Engineer: The target is a DNA alkylation repair protein from Bacillota: MTKRFTGEYAIRPLLKEHPQEVMKVLIDWSKDPNVHVRRLACEGVRIRLPWSEKIYVALDEFEHYAEILTNLKDDPEKFVQKSVGNNLNDLYKDAPEKADFLISEWQKTPTTKAQEWIIKHGRRNQK

The starting nanobody, numbered sequentially along its chain, is: QVQLVESGGGLVQPGRSLRLSCAASGYTFIILPMAWYRQAPGKQRELVASIFLDDETDYADSVKGRFTISRDNGKNTVYLQMNSLKPEDTAVYYCNVHRSSYWGQGTQVTVSS

Modelled complex:
């Protein structure tokens, strides 16, 4: 009885039209035990999603956006970690000070292997 | 804010049908994945039917073939068509944005002779 949550492109018009309400749903999904639900929660909100126009809901609703990524900073699944890292990469292109702020908040607690990978992946285009 | 309001519950005889409605206020929010749950007295809330972003559906085994989830985006409403009702279907039925904290208040369905 499971269909995959594969609607990262379909959610983006909804994010633009109803950003606050949809971001709260994505926060709930970021805590879901299903790996595909968690991946959709962060992949759908990306500033720079391949094959899609950029959306800036992540910046307009940064508090909600940061909560999504923070819920996932220690995710055990590489499939999710890649999306979180790509979100950090997006942030470094559009708001690098916000990316650094978010990482500094995560590092107030001991860094996990998942976080190390995510941060390295997110910073892959920085010098 | 998203508010979900269920309607269409009632008392019916076994073998009859009911159609439940779940309206989302103010927005075309219903195109998100949606679910119907039910809770009988003394039991845990259970998933009954789901409809996903691509309009694919899933059903609990106990209702498969008898219940149909659907939606009408023009009316911002999700439906649960319940056919061949049994006493075991007696419960409060809840609409939910699937896997989220957004719930309706519920509508009572009672199937009794």
């Amino acid at each position: 009885m499971t269909k995959r949550f594969t609607g990262e492109y379909a959610i983006r018009p909804l994010l633009k039209e109803h950003p606050q309400e949809v971001m709260k749903v994505l926060i709930d999904w970021s805590k879901d035990p299903n790996v595909h639900v968690r991946r959709l929660a962060c992949e759908g909100v990306r500033i720079r999603l391949p094959w899609s126009e950029k959306i800036y809901v992540a910046l307009d609703e940064f508090e909600h956006y940061a909560e999504i990524l923070t819920n996932l900073k220690d995710d055990p699944e590489k499939f999710v970690q890649k999306s979180v890292g790509n979100n950090l990469n997006d942030l470094y292109k559009d708001a690098p000070e916000k990316a650094d702020f978010l990482i500094s908040e995560w590092q107030k607690t001991p860094t996990t292997k998942a976080q190390e990978w995510i941060i390295k992946h997110g910073r892959r285009n920085q010098k | 804010q998203v508010q979900l309001v269920e309607s269409g519950g009632g008392l019916v005889q076994p073998g009859r049908s009911l159609r439940l409605s779940c309206a989302a206020s103010g927005y075309t929010f219903i195109i998100l994945p949606m679910a119907w749950y039910r809770q009988a007295p003394g039991k845990q809330r259970e998933l009954v039917a789901s409809i996903f972003l691509d309009d694919e559906t899933d059903y609990a085994d106990s209702v498969k073939g008898r219940f149909t989830i659907s939606r009408d985006n023009g009316k911002n409403t999700v439906y649960l068509q319940m056919n061949s009702l049994k006493p075991e279907d007696t419960a409060v039925y809840y609409c939910n944005v699937h896997r989220s904290s957004y719930w309706g208040q519920g509508t009572q369905v009672t199937v009794s002779s």

Analyst: Structures and binding outcomes alike are computed here, not measured.

Engineer: The binder's Tyr27, in CDR1, rests against target His18. Would p.Tyr27Phe leave predicted binding unaffected?

Analyst: Yes, essentially. Phe27 keeps His18 and adds target Val22, so the hydroxyl seems dispensable. The starting design remains the incumbent, the best so far and the basis for the next step.

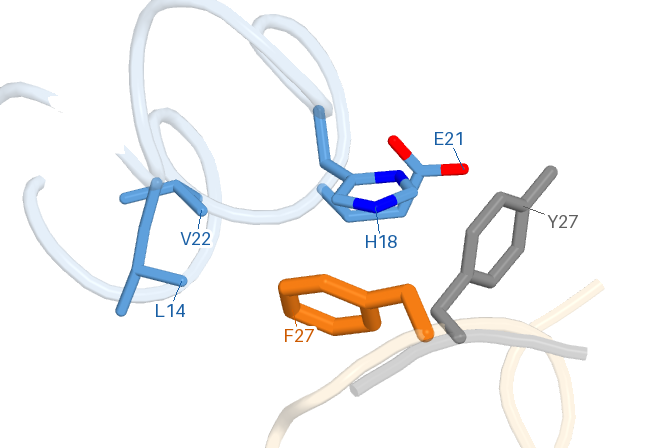
p.Tyr27Phe near target His18 and Val22, with the old side chain gray, the new one orange and target residues blue. Each close-up shows one of several predicted models, with close polar atoms joined by dashes; the text goes by what most predictions agree on, which may be fewer bonds.

Engineer: In CDR2, Glu56 has no steady partner and Asp58 touches target Lys3. Would you expect p.Glu56Pro + p.Asp58Asn to destabilise the complex?

Analyst: Yes, it is predicted to be less stable. Neither new residue holds a contact, and binder Leu53 leaves target Gly7, though binder Arg99 gains a backbone hydrogen bond to target Trp29. Lost charge or a stiffened loop could be responsible.

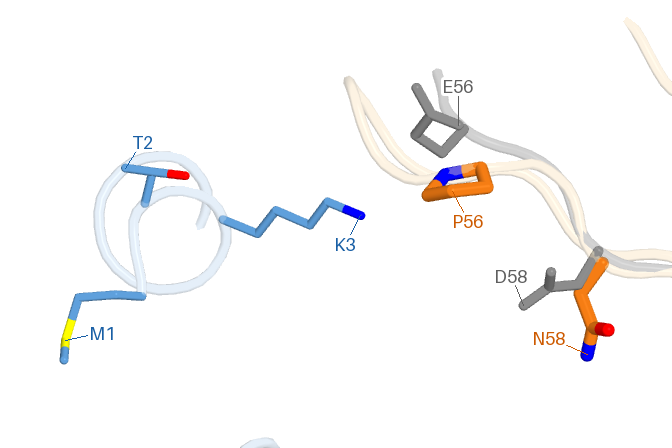
p.Glu56Pro + p.Asp58Asn near target Met1, Thr2 and Lys3.

Engineer: CDR3's Arg99 lies against target Phe5 and Val37 and forms a salt bridge with Asp32. Would p.Arg99Ile loosen the modelled hold?

Analyst: Yes, severely, and no reliable placement emerges. A short, branched hydrocarbon probably cannot replace arginine's reach and charge.

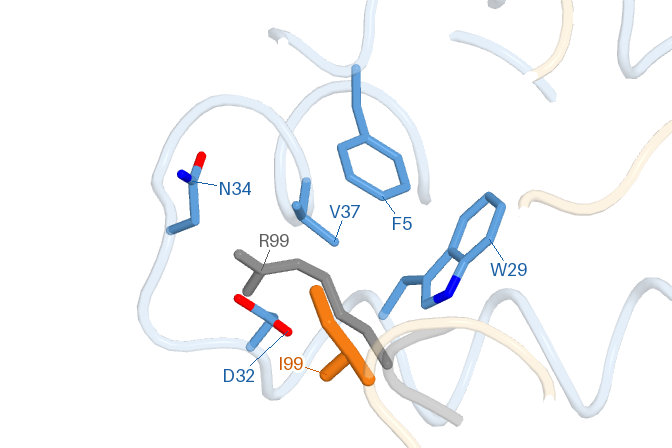
p.Arg99Ile overlaid on the incumbent's pose, near target Phe5, Asp32 and Val37.

Engineer: CDR1's Phe29 sits on target Glu21 and Val25. Will p.Phe29Tyr make the predicted engagement stronger?

Analyst: No, weaker. Tyr29 keeps no lasting contact, perhaps because its hydroxyl is awkward to accommodate against this helix.

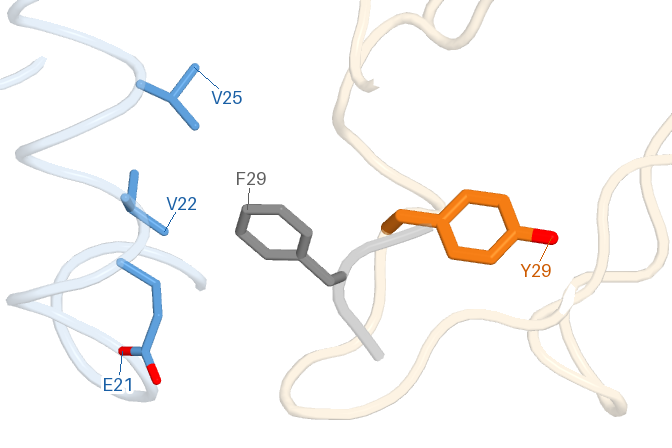
p.Phe29Tyr near target Glu21, Val22 and Val25.

Engineer: CDR2's Phe52 touches target Lys3 and Phe5, while CDR3's Ser100 touches target Asp28. Is p.Phe52Asn + p.Ser100Asn likely to make the binder stickier?

Analyst: No, it is predicted to be far less sticky, with no dependable pose. Losing the ring against Phe5 is a plausible cause, but the mutations cannot be separated.

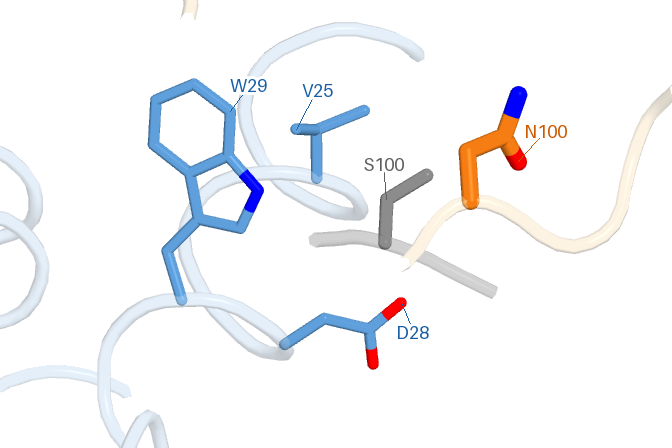
p.Ser100Asn near target Val25, Asp28 and Trp29.

Engineer: Back to binder Tyr27, on target His18, and Arg99, paired with target Asp32. Would p.Tyr27Thr + p.Arg99Tyr leave predicted binding unaffected?

Analyst: No, it drops. Thr27 still touches His18, and Tyr99 reaches target Phe5, Asp32 and Val37, but without the salt bridge. Elsewhere, binder Asp58 pairs with target Arg4, and binder Pro33 loses Phe5. As with isoleucine, the missing charge at 99 may matter, though Thr27 could contribute.

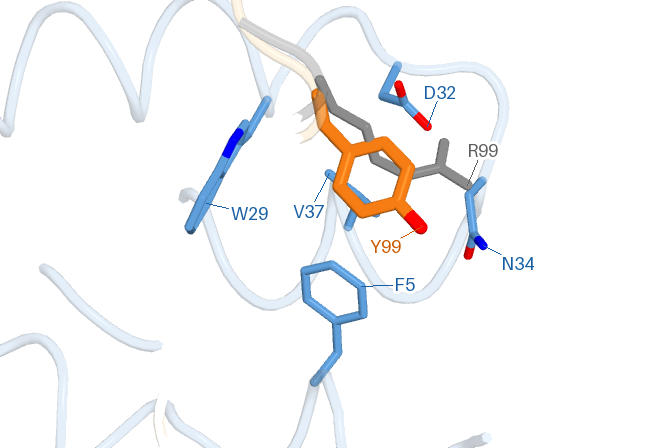
p.Arg99Tyr near target Phe5, Asp32 and Val37.

Engineer: In CDR1, Phe29 meets target Glu21 and Val25, and Leu32 meets target Leu14. Would you expect p.Phe29Gly + p.Leu32Phe to destabilise the complex?

Analyst: Yes, greatly, and the prediction settles on no trustworthy arrangement. Glycine removes a packing surface, while a rigid ring at 32 may crowd the target. Either could suffice.

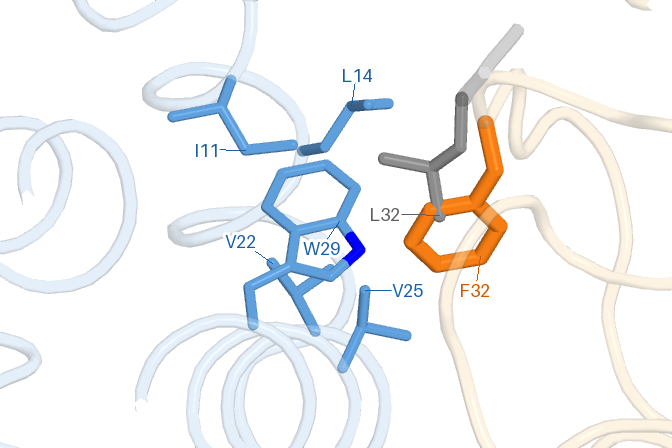
p.Leu32Phe near target Leu14, Val25 and Trp29.

Engineer: Binder Ser100 touches target Asp28, and Ser101 hydrogen-bonds to it through side chain and backbone. Would p.Ser100Arg + p.Ser101Asp loosen the modelled hold?

Analyst: Yes, sharply, leaving the pose uncertain. Asp101 would put negative charge beside Asp28, and Arg100 may be too bulky.

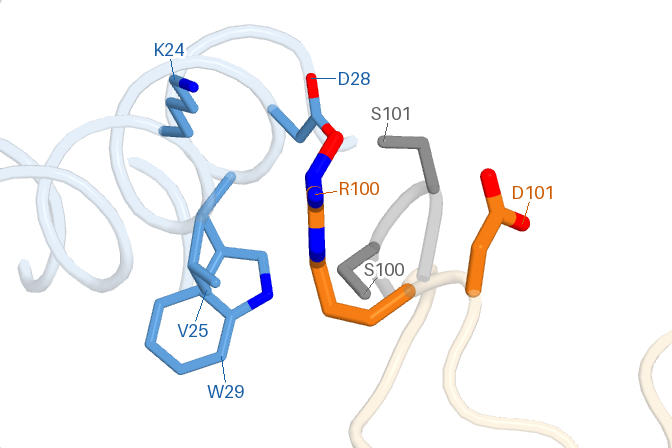
p.Ser100Arg + p.Ser101Asp near target Lys24, Val25 and Asp28.

Engineer: Binder Asp58 lies against target Lys3. Will p.Asp58Ala alone strengthen the predicted engagement?

Analyst: No, it weakens it. Ala58 only grazes target Arg4. This basic stretch probably prefers an acidic or polar partner with more reach.

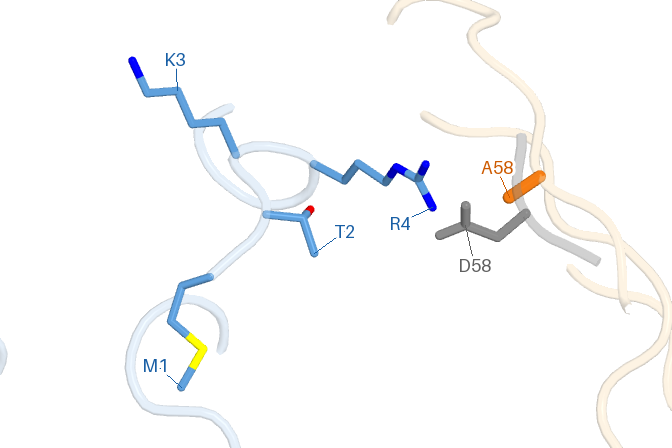
p.Asp58Ala near target Lys3 and Arg4.

Engineer: CDR1's Pro33 nestles against target Phe5 and Trp29, and CDR2's Leu53 against target Gly7. Is p.Pro33Ile + p.Leu53Ser likely to make the binder stickier?

Analyst: No, much less sticky in the prediction, and the binder shifts. Ile33 meets target Trp29 and Val37, while Ser53 merely brushes Arg4 through Gly7. Binder Leu32 gains target Ala10, but binder Val2, Ile31 and Phe52 lose target Glu21, Leu14 and Phe5, respectively. The original pair may help seat the loops.

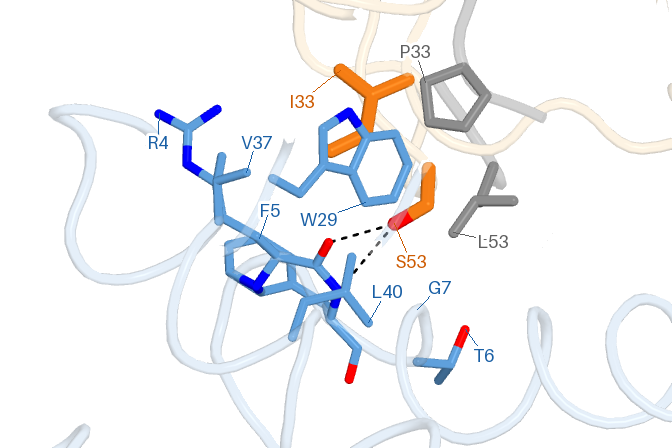
p.Pro33Ile + p.Leu53Ser near target Phe5, Gly7, Trp29 and Val37.

Engineer: Binder Leu32 touches target Leu14, and Phe52 touches target Lys3 and Phe5. Would p.Leu32Val + p.Phe52Leu leave predicted binding unaffected?

Analyst: No, it falls. Val32 hardly reaches Leu14, and Leu52 retains only Phe5. Both are still hydrophobic but smaller, so they probably underfill the interface.

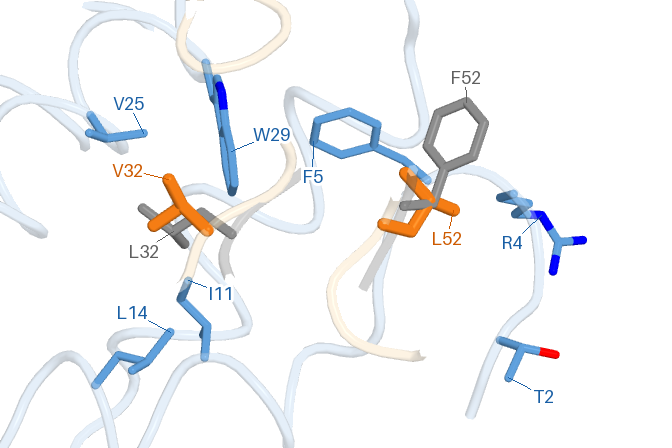
p.Leu32Val + p.Phe52Leu near target Phe5 and Leu14.

Engineer: CDR1's Ile31 and Leu32 both lean on target Leu14. Would you expect p.Ile31Tyr + p.Leu32Met to destabilise the complex?

Analyst: No, it is predicted to be more stable, and this becomes the incumbent. Tyr31 only skims Leu14, while Met32 reaches target Ile11, Leu14, Val22, Val25 and Trp29. Methionine's long, flexible chain seems suited to this hydrophobic pocket, although neither mutation is tested alone.

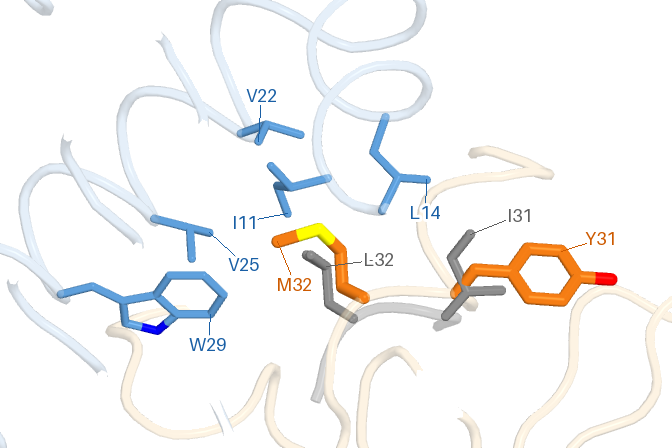
p.Ile31Tyr + p.Leu32Met near target Ile11, Leu14, Val22, Val25 and Trp29.

Engineer: In this incumbent, CDR3's Tyr102 covers target Glu21 and Val25. Would p.Tyr102Lys loosen the modelled hold?

Analyst: Yes, drastically, with no credible pose. Lysine might seem a partner for Glu21, but it probably covers Val25 poorly, and target Lys24 nearby could repel it.

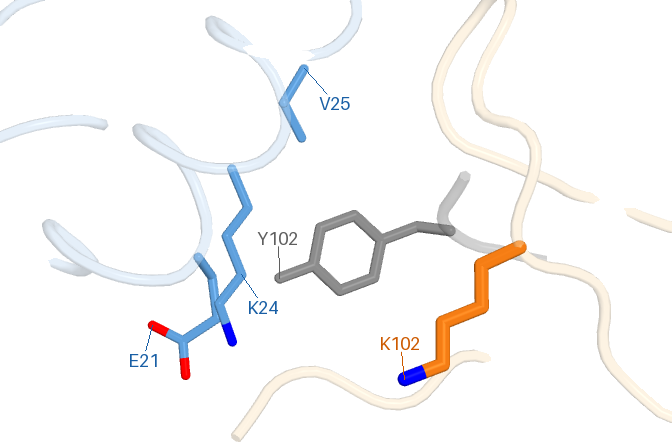
p.Tyr102Lys overlaid on the incumbent's pose, near target Glu21, Lys24 and Val25.

Engineer: Binder Phe52 now rests on target Arg4 and Phe5. Will p.Phe52Trp make the predicted engagement stronger?

Analyst: Yes, stronger, and it is carried forward as the incumbent. Trp52 contacts target Phe5 and Trp29 and hydrogen-bonds to the backbone of Thr6. The larger ring and its NH donor apparently outweigh binder Pro33 and His98 losing touch with Phe5.

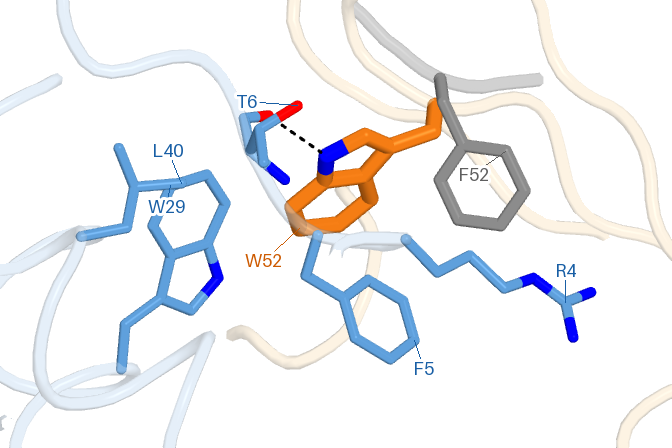
p.Phe52Trp near target Phe5, Thr6 and Trp29.

Engineer: Binder Phe29 now touches just target Glu21. Is p.Phe29Val likely to make the binder stickier?

Analyst: No, the prediction is less sticky. Val29 finds no steady partner. Valine is probably too short, and given the tyrosine result, size alone is not enough.

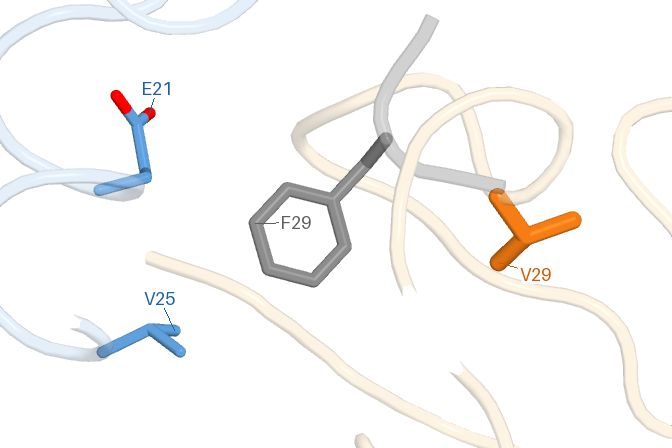
p.Phe29Val near target Glu21 and Val25.

Engineer: Binder Asp58 now forms a salt bridge with target Arg4, and Ser101 hydrogen-bonds to target Asp28. Would p.Asp58Gln + p.Ser101Arg leave predicted binding unaffected?

Analyst: Yes, essentially, so the incumbent stays. Gln58 gives up the bridge and touches target Lys3. Arg101 keeps the backbone bond to Asp28, adds a salt bridge to it and lies along target Lys24. Gain and loss may cancel, or both mutations may matter little.

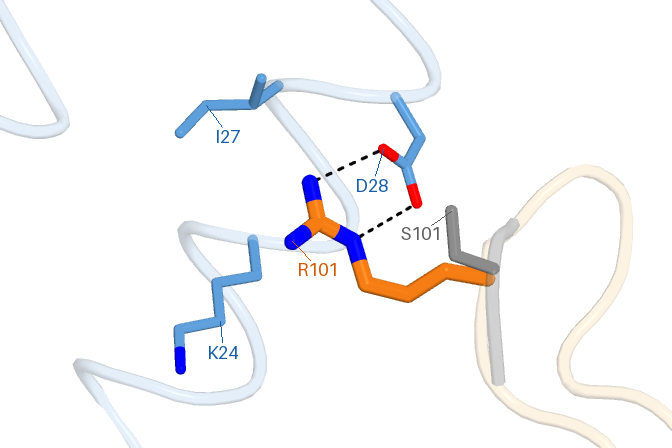
p.Ser101Arg near target Lys24 and Asp28.

Engineer: Binder Leu53 touches target Gly7 and Ile11, and Ser100 touches target Val25 and Asp28. Would you expect p.Leu53Phe + p.Ser100Asp to destabilise the complex?

Analyst: Yes, the predicted loss is large. Phe53 adds target Ala10, but Asp100 sits close to the like-charged Asp28. Binder Val2, Met32 and Trp52 also lose target Glu21, Val22 and Phe5, respectively. Repulsion is a likely cause, though the bulkier ring may share the blame.

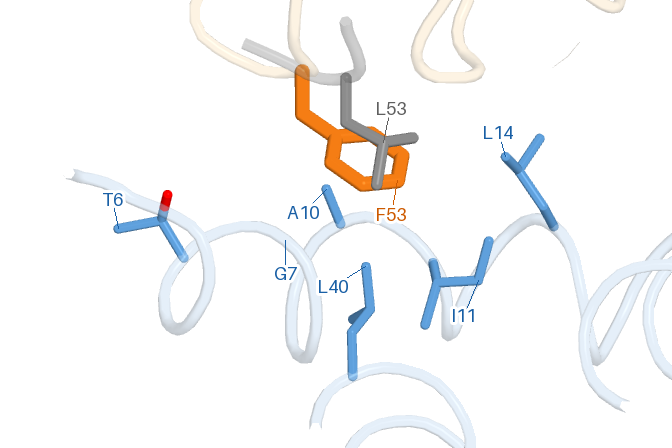
p.Leu53Phe near target Gly7, Ala10 and Ile11.

Engineer: Which design comes out best overall?

Analyst: The one carrying p.Ile31Tyr + p.Leu32Met + p.Phe52Trp, with a confidently modelled interface and far better predicted binding than the start: QVQLVESGGGLVQPGRSLRLSCAASGYTFIYMPMAWYRQAPGKQRELVASIWLDDETDYADSVKGRFTISRDNGKNTVYLQMNSLKPEDTAVYYCNVHRSSYWGQGTQVTVSS

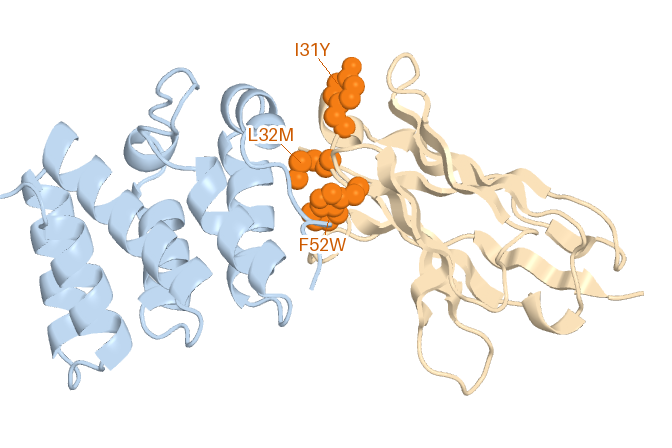
The final complex, with the target pale blue, the binder pale orange and side chains that differ from the start as orange spheres.

Engineer: What does this target want from a binder?

Analyst: The predictions favor filling its hydrophobic surface with well-fitted side chains. Flexible methionine at binder position 32, alongside Tyr31, suits the pocket around target Leu14, Val25 and Trp29. Tryptophan at 52 combines aromatic packing on target Phe5 with a bond to the Thr6 backbone. Binder Phe29 and Tyr102 are best kept against the helix bearing target Glu21 and Val25, while 27 accepts tyrosine or phenylalanine. Binder Pro33, Leu53 and Ser100 also look worth keeping, though they are only changed in pairs.

Around that core, the predictions favor complementary polar groups: binder Arg99 for target Asp32, a hydrogen-bond donor at 101 for target Asp28, and aspartate, or possibly glutamine, at 58 for target Lys3 and Arg4. They argue against acidic residues at 100 or 101, losing the charge at 99, lysine at 102, and smaller side chains at 29, 32 or 52.